Mutating a nanobody against an Archaeoglobus winged helix protein

The target is an ArnR1-like winged helix-turn-helix domain-containing protein from Archaeoglobus, possibly just one domain of it: MAEMRRSKIEIMAEILQTCSGNGVNITKIVYRVNLNSKVAQDYINCLLKEGFIEPVTDGKRTKYRTTEKGREFIQKFSEIEEDLQALKNAVENSIF

The starting binder is a nanobody, numbered sequentially along its chain: EVQLVESGGGLVQAGGSLRLSCVASGIWGDFNVLAWYRQPPGNERDWVATIIGVYKLYADSVKGRFTVSRDNAKNTLYLQMNSLEPEDTATYYCWDENRDIWGQGTLVTVSS

Predicted starting complex, target first:
Amino acid sequence: MAEMRRSKIEIMAEILQTCSGNGVNITKIVYRVNLNSKVAQDYINCLLKEGFIEPVTDGKRTKYRTTEKGREFIQKFSEIEEDLQALKNAVENSIF
Amino acid sequence: EVQLVESGGGLVQAGGSLRLSCVASGIWGDFNVLAWYRQPPGNERDWVATIIGVYKLYADSVKGRFTVSRDNAKNTLYLQMNSLEPEDTATYYCWDENRDIWGQGTLVTVSS
Repeated sequence: MAEMRRSKIEIMAEILQTCSGNGVNITKIVYRVNLNSKVAQDYINCLLKEGFIEPVTDGKRTKYRTTEKGREFIQKFSEIEEDLQALKNAVENSIF
Repeated sequence: EVQLVESGGGLVQAGGSLRLSCVASGIWGDFNVLAWYRQPPGNERDWVATIIGVYKLYADSVKGRFTVSRDNAKNTLYLQMNSLEPEDTATYYCWDENRDIWGQGTLVTVSS
């Protein structure tokens, strides 16, 4: 329950994962990342500006696709989260 | 309420050039998704170009001939059309994807 609120970095990582592959439009980001449209747009703008996602289109609504920079971030973030969870488990299993 | 007004259409000979403008009554942010579409006579509306921030995307049929741009100070979207072909004949529309609003269209006729 304490982990229900996500940090901004966790939300950015979720968006990057959601936009992996061929990309998705903002409606799918809103739905899958559980954001309102205004907040989702703010995150998308930041990720576009910093080069973590890129726009693509085939004549329909704009999709956003995670770049190589974004994929590298997801990988590093996932590795850090695994280490943090292992440390958290070690502390919680401590009788001390 | 934000409105979009296209202008610059007309009759031009094949090989010629035109510049279309789309003026918005509201303000566009840097990352508004702005696009040009066209509807050839008797056909459905086709995507032409999109601009978002520094990104410019083009349909294959217009790459190298058309350039999308914007002037934030004038709140205006442009489409520079070079090397026009009769197949480019259409009504051209601008679209603000974020607001889901369309302009009224401007007719471009390219004669052979």

Every structure and binding effect described here is computed, and none is measured.

Is a design with Y55→R, in the binder's CDR2, predicted to bind worse than the starting nanobody, our first parent? Yes, far worse. The tyrosine lies against the target's L48, E54 and P55 and hydrogen bonds to the backbone of L48. With arginine, no reliable complex emerges. A flexible, charged chain is probably a poor substitute for a flat ring beside leucine and proline, even with an acidic residue nearby.

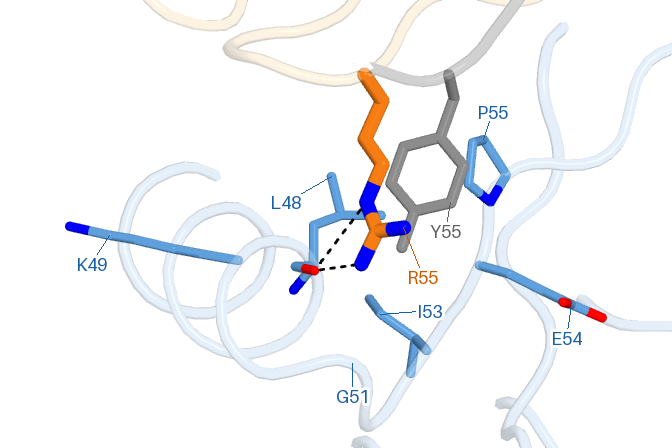
Y55→R is shown near the target's L48, E54 and P55, with the old side chain gray, the new one orange and target residues blue. Here and below, any dashes link polar atoms that lie close in one sampled model; the text goes by what most predictions agree on, which may be fewer bonds.

Would you expect L57→R, also in CDR2, to improve or spoil binding? The prediction is that it spoils it. Leucine rests on the target's P55 and V56. Arginine trades that packing for a hydrogen bond to the P55 backbone and contact with the target's T57, while the binder's E97 loses part of its hold on R61 and T62. The new bond apparently cannot pay for what is lost.

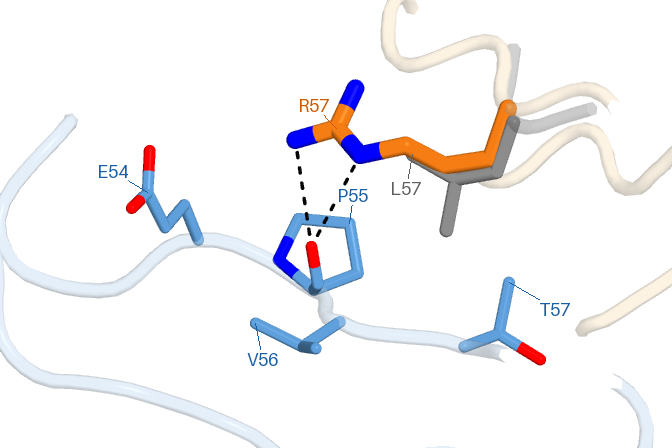
L57→R is shown with the target's P55, V56 and T57.

How does L57→F look? Promising: predicted binding improves. Phenylalanine keeps the contacts with the target's P55 and V56 and extends to its T57, so the broader ring plausibly covers this stretch better. The binder's T50 now meets the target's T57 too, and the binder's W47 moves from that residue to D58. The gain comes even though the binder's Y55 loses its hydrogen bond to L48 and its E97 stops packing against T62. This design becomes the parent.

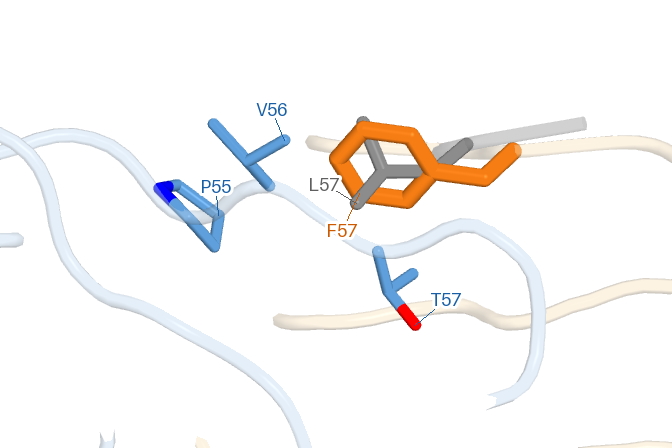
L57→F is shown beside the target's P55, V56 and T57.

What should we expect from F31→L, in CDR1? Binding is likely impaired relative to the parent. Phenylalanine spans N45, L48 and K49 on a target helix, whereas leucine reaches only N45 and L48. Both side chains are hydrophobic, so the missing ingredient seems to be the ring's reach toward K49.

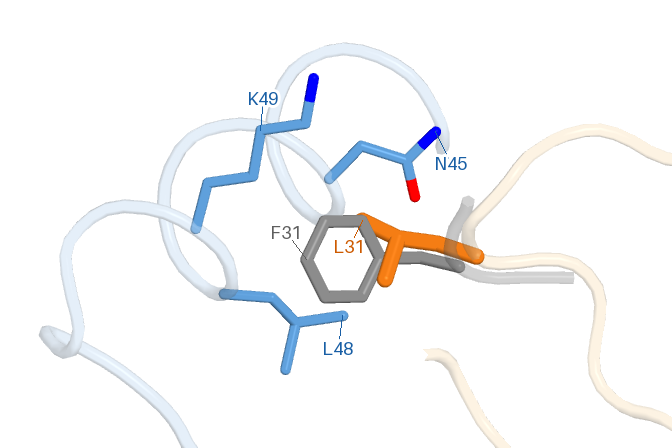
F31→L is shown against the target's N45, L48 and K49.

Does E97→W, in CDR3, help or harm? It harms predicted binding severely. The glutamate is closely tied to a target loop, packing against R61 and hydrogen bonding to both R61 and T62. Tryptophan leaves the model with no dependable binding arrangement. A bulky ring presumably cannot reproduce the carboxylate's polar interactions, and it gives up a negative charge next to an arginine.

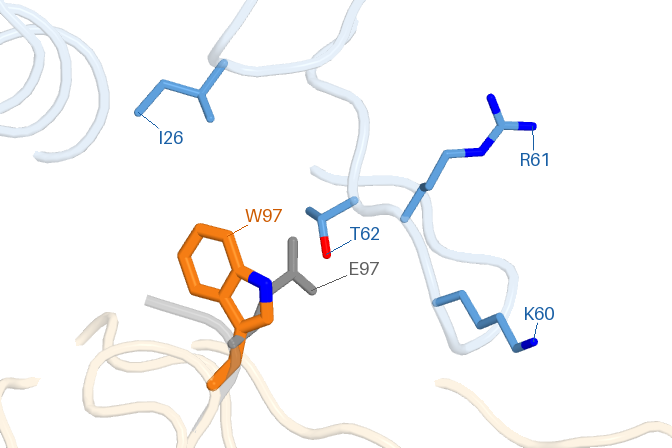
E97→W is shown near the target's K60, R61 and T62.

Is a design combining F31→R and E97→P expected to be worse than the parent? Yes, much worse, and its position on the target is uncertain. Arginine replaces the ring that covers the target's helix and brings positive charge toward K49. Proline has neither a carboxylate nor a backbone NH to offer the target's R61 and T62. Either change could be damaging, and we cannot divide the blame.

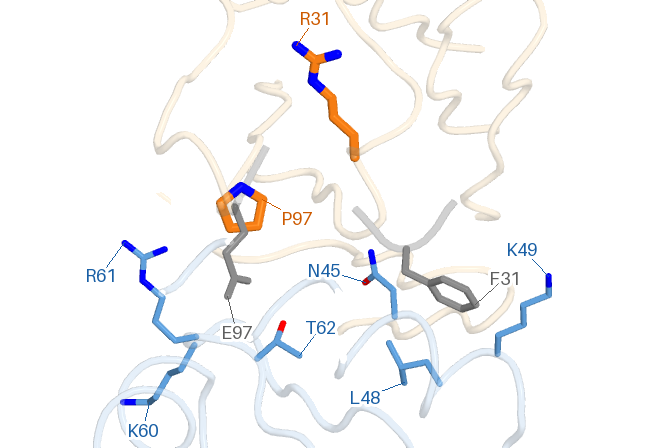
F31→R and E97→P are laid onto the earlier design's pose, near the target's N45, L48, K49, R61 and T62.

Would E97→T together with D100→Q tend to improve or spoil binding? In the prediction they spoil it badly, and no convincing complex forms. Both CDR3 residues engage the target's R61 in the parent, D100 through a salt bridge. The replacements are polar but neutral, which suggests that polarity alone is not enough here, although the pair does not reveal which loss matters more.

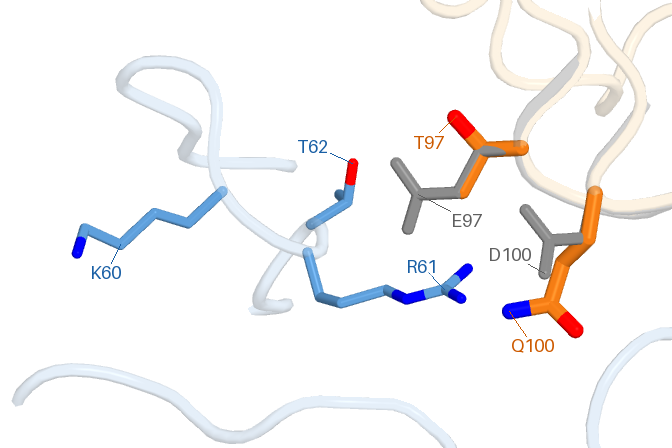
E97→T and D100→Q are laid onto the earlier design's pose, beside the target's K60, R61 and T62.

How do N98→W and D100→E look together, again in CDR3? Encouraging, with better computed binding. Asparagine offers a hydrogen bond to the target's Q41. Tryptophan spreads across Q41, I44 and N45 on the helix and hydrogen bonds to Y64 on a target strand, while E100 preserves the salt bridge with R61. The added packing is a tempting explanation, but neither mutation is tested alone. Both pass into the new parent.

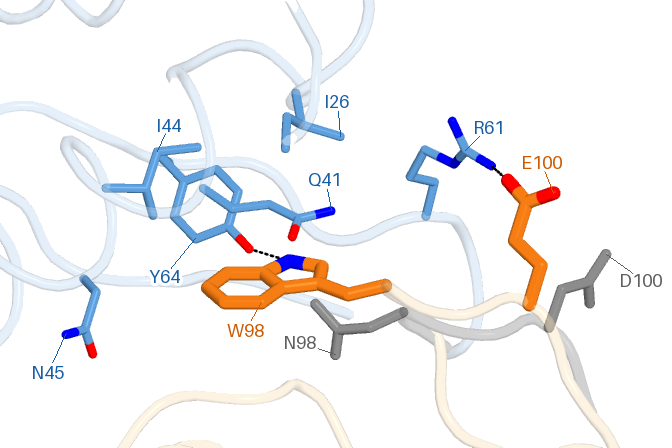
N98→W and D100→E are shown with the target's Q41, I44, N45, R61 and Y64.

What is the expected outcome of D30→E, in CDR1? Binding is likely comparable to the parent's. Aspartate has no lasting contact with the target, and the longer glutamate reaches its K49 to form a salt bridge. Why no benefit? Perhaps water competes for these charges, as it often does at a protein surface. The parent keeps D30.

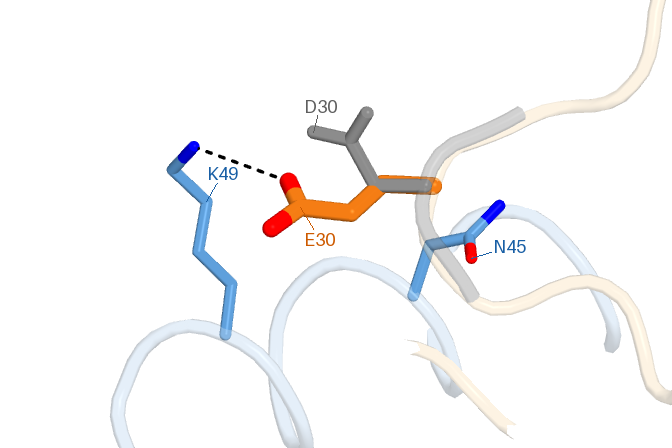
D30→E is shown near the target's N45 and K49.

Does I52→R, in CDR2, help or harm the nanobody? It does great harm, according to the prediction. Isoleucine sits against the target's P55 and T62, and with arginine the binder finds no well-defined placement. A long, charged side chain probably cannot be accommodated where a compact hydrophobic one fits.

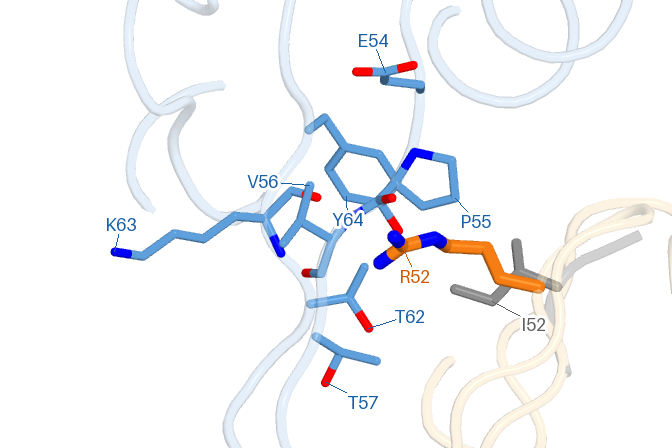
I52→R is laid onto the earlier design's pose, among target residues including P55, T62 and Y64.

Is T50→L, in the same CDR, predicted to be worse than the parent? Yes, by a wide margin. Leucine touches the target's T57 just as threonine does, but the whole binder shifts. Its I52 loses the target's T62, its Y55 loses E54, and its F57 loses V56. The larger side chain may act as a wedge, keeping its own contact at its neighbors' expense.

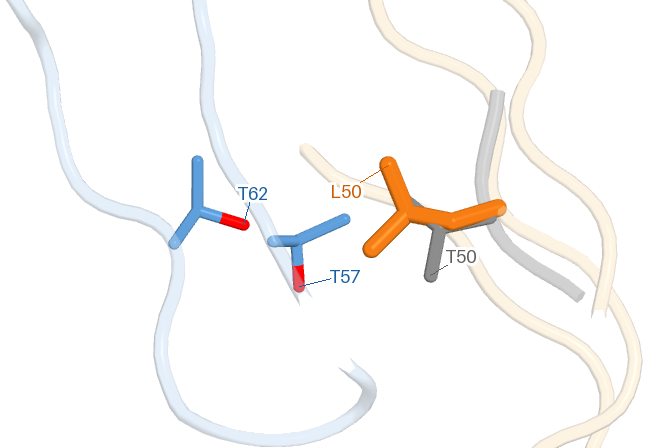
T50→L is shown with the target's T57 and T62.

Would F57→L, restoring the original residue, improve or spoil binding in this parent? It is predicted to spoil it. Leucine still touches the target's P55, V56 and T57, so the local contacts say little. Elsewhere, the binder's W47 regains the target's T57, but its T50 loses that residue, its I52 loses T62 and its W98 loses I44. The ring may help seat the wider interface, and it is now preferred over leucine in two backgrounds.

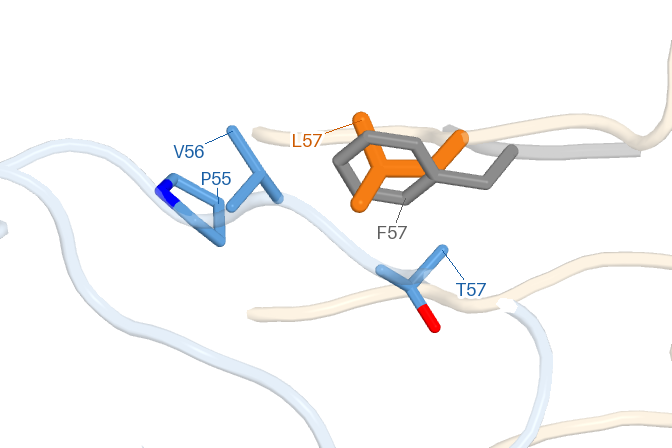
F57→L is shown against the target's P55, V56 and T57.

And how does F57→N look? Poor, as modelled binding deteriorates. Asparagine hydrogen bonds to the backbone of the target's T57 but gives up the ring's packing along P55, V56 and T57, and the binder's I52 again loses T62. As with arginine at this position, a backbone hydrogen bond seems to be worth less than hydrophobic coverage.

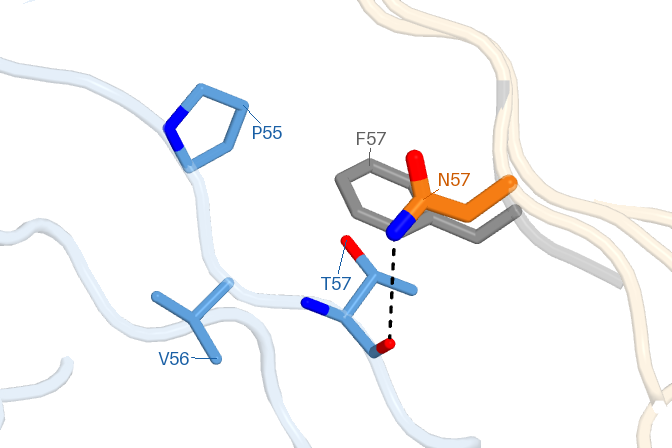
F57→N is shown beside the target's P55, V56 and T57.

What outcome should we expect for I52→D? Binding is likely to be greatly impaired. In place of isoleucine's contacts with the target's P55 and T62, we get no trustworthy complex at all. Aspartate is small and negative where arginine is large and positive, so their shared failure suggests that this spot resists charge of either sign.

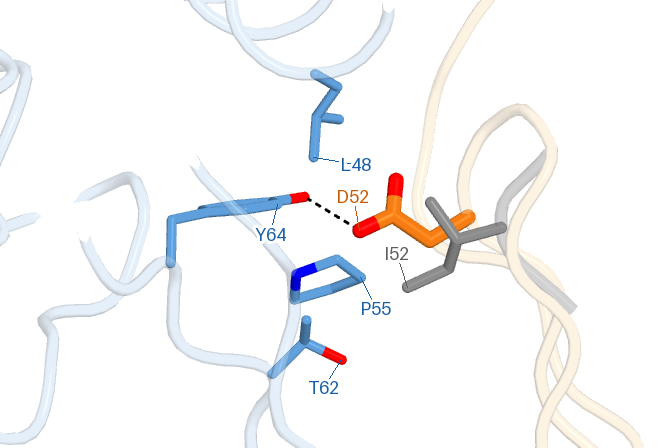
I52→D is shown near the target's L48, P55, T62 and Y64.

Do Y55→L and F57→M, made together, help or harm? They harm predicted binding heavily, leaving the docking unresolved. In the parent, these rings cover the target from E54 to T57 and both touch P55. The replacements are hydrophobic too, so aromatic shape may be what counts, though we cannot separate the two effects.

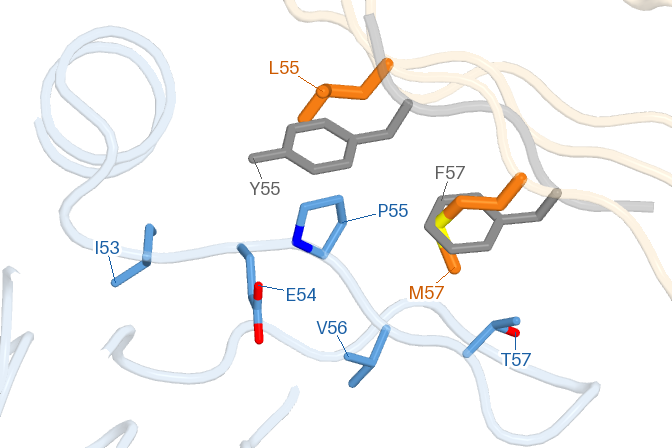
Y55→L and F57→M are shown along the target's I53 to T57.

Is I52→V expected to bind worse than the parent? No, they are comparable. Valine keeps the contact with the target's P55 and lets go of T62, which therefore seems dispensable for this residue. Unlike the charged replacements, it preserves a branched, hydrophobic side chain. With no clear gain, the parent retains isoleucine.

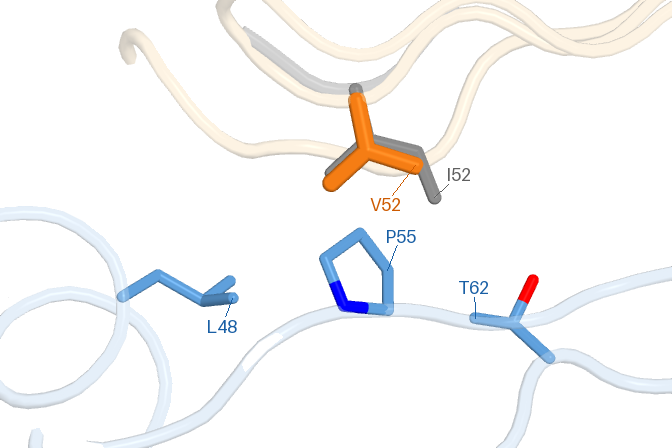
I52→V is shown with the target's L48, P55 and T62.

Would T50→Y with F57→Y improve or spoil binding? The pair is predicted to spoil it greatly. The binder's Y50 packs on the target's T57 and G59, while its Y57 hydrogen bonds to the P55 backbone and keeps its packing on P55 and T57 but not V56. The binder's F31 and W47 gain hydrogen bonds to N45 and D58 respectively, and its I52 loses T62. These contacts do not explain so large a drop. Crowding at position 50 would fit the leucine result, but the second tyrosine could contribute.

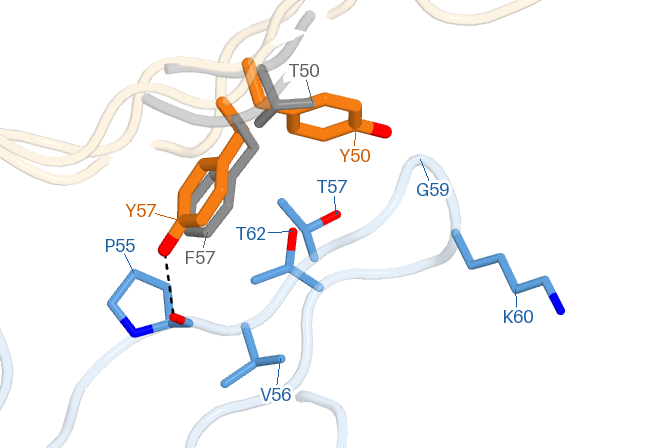
T50→Y and F57→Y are shown near the target's P55, V56, T57 and G59.

How does G29→S, in CDR1, look for binding? Favorable: the prediction improves. Glycine makes no persistent contact, and serine only grazes the target's N45. However, the backbone of the binder's F31 gains a hydrogen bond to N45, while its I52 loses T62. Serine is less flexible than glycine and may settle the loop into a useful shape, so its effect could be mostly indirect. The mutation is kept.

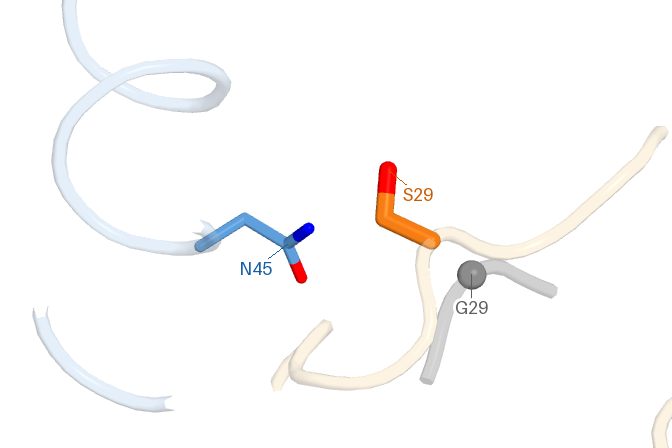
G29→S is shown next to the target's N45.

This design is the best overall, carrying G29→S, L57→F, N98→W and D100→E. It is predicted to bind far better than the starting nanobody, with a confidently modelled interface.

Its sequence is: EVQLVESGGGLVQAGGSLRLSCVASGIWSDFNVLAWYRQPPGNERDWVATIIGVYKFYADSVKGRFTVSRDNAKNTLYLQMNSLEPEDTATYYCWDEWREIWGQGTLVTVSS

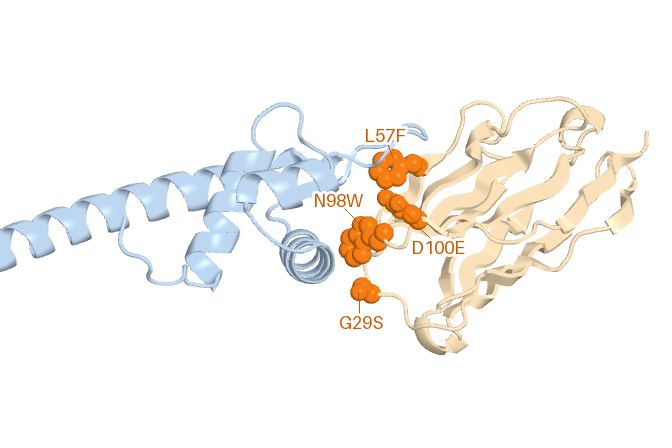
The whole final complex is shown with the target pale blue, the binder pale orange and the side chains that differ from the start as orange spheres.

So what does this target want from a binder? On its helix, the predictions favor broad rings: the binder's F31 across N45, L48 and K49, and W98, introduced alongside E100, across Q41, I44 and N45. Serine is preferred to glycine at nearby binder position 29. Around the target's P55, they favor aromatic residues at binder positions 55 and 57, tyrosine and phenylalanine respectively, with isoleucine or valine at 52.

At the target's loop, the predictions favor acidic residues at binder positions 97 and 100, facing R61 and T62, and a small threonine at 50 against the target's T57. The binder's V33 and its framework residues Y37 and W47 also touch this loop, though their importance is untested. What the predictions discourage is charge at binder positions 52, 55 or 57, extra bulk at 50, replacing E97, and exchanging a well-placed ring for a smaller side chain or a lone hydrogen bond.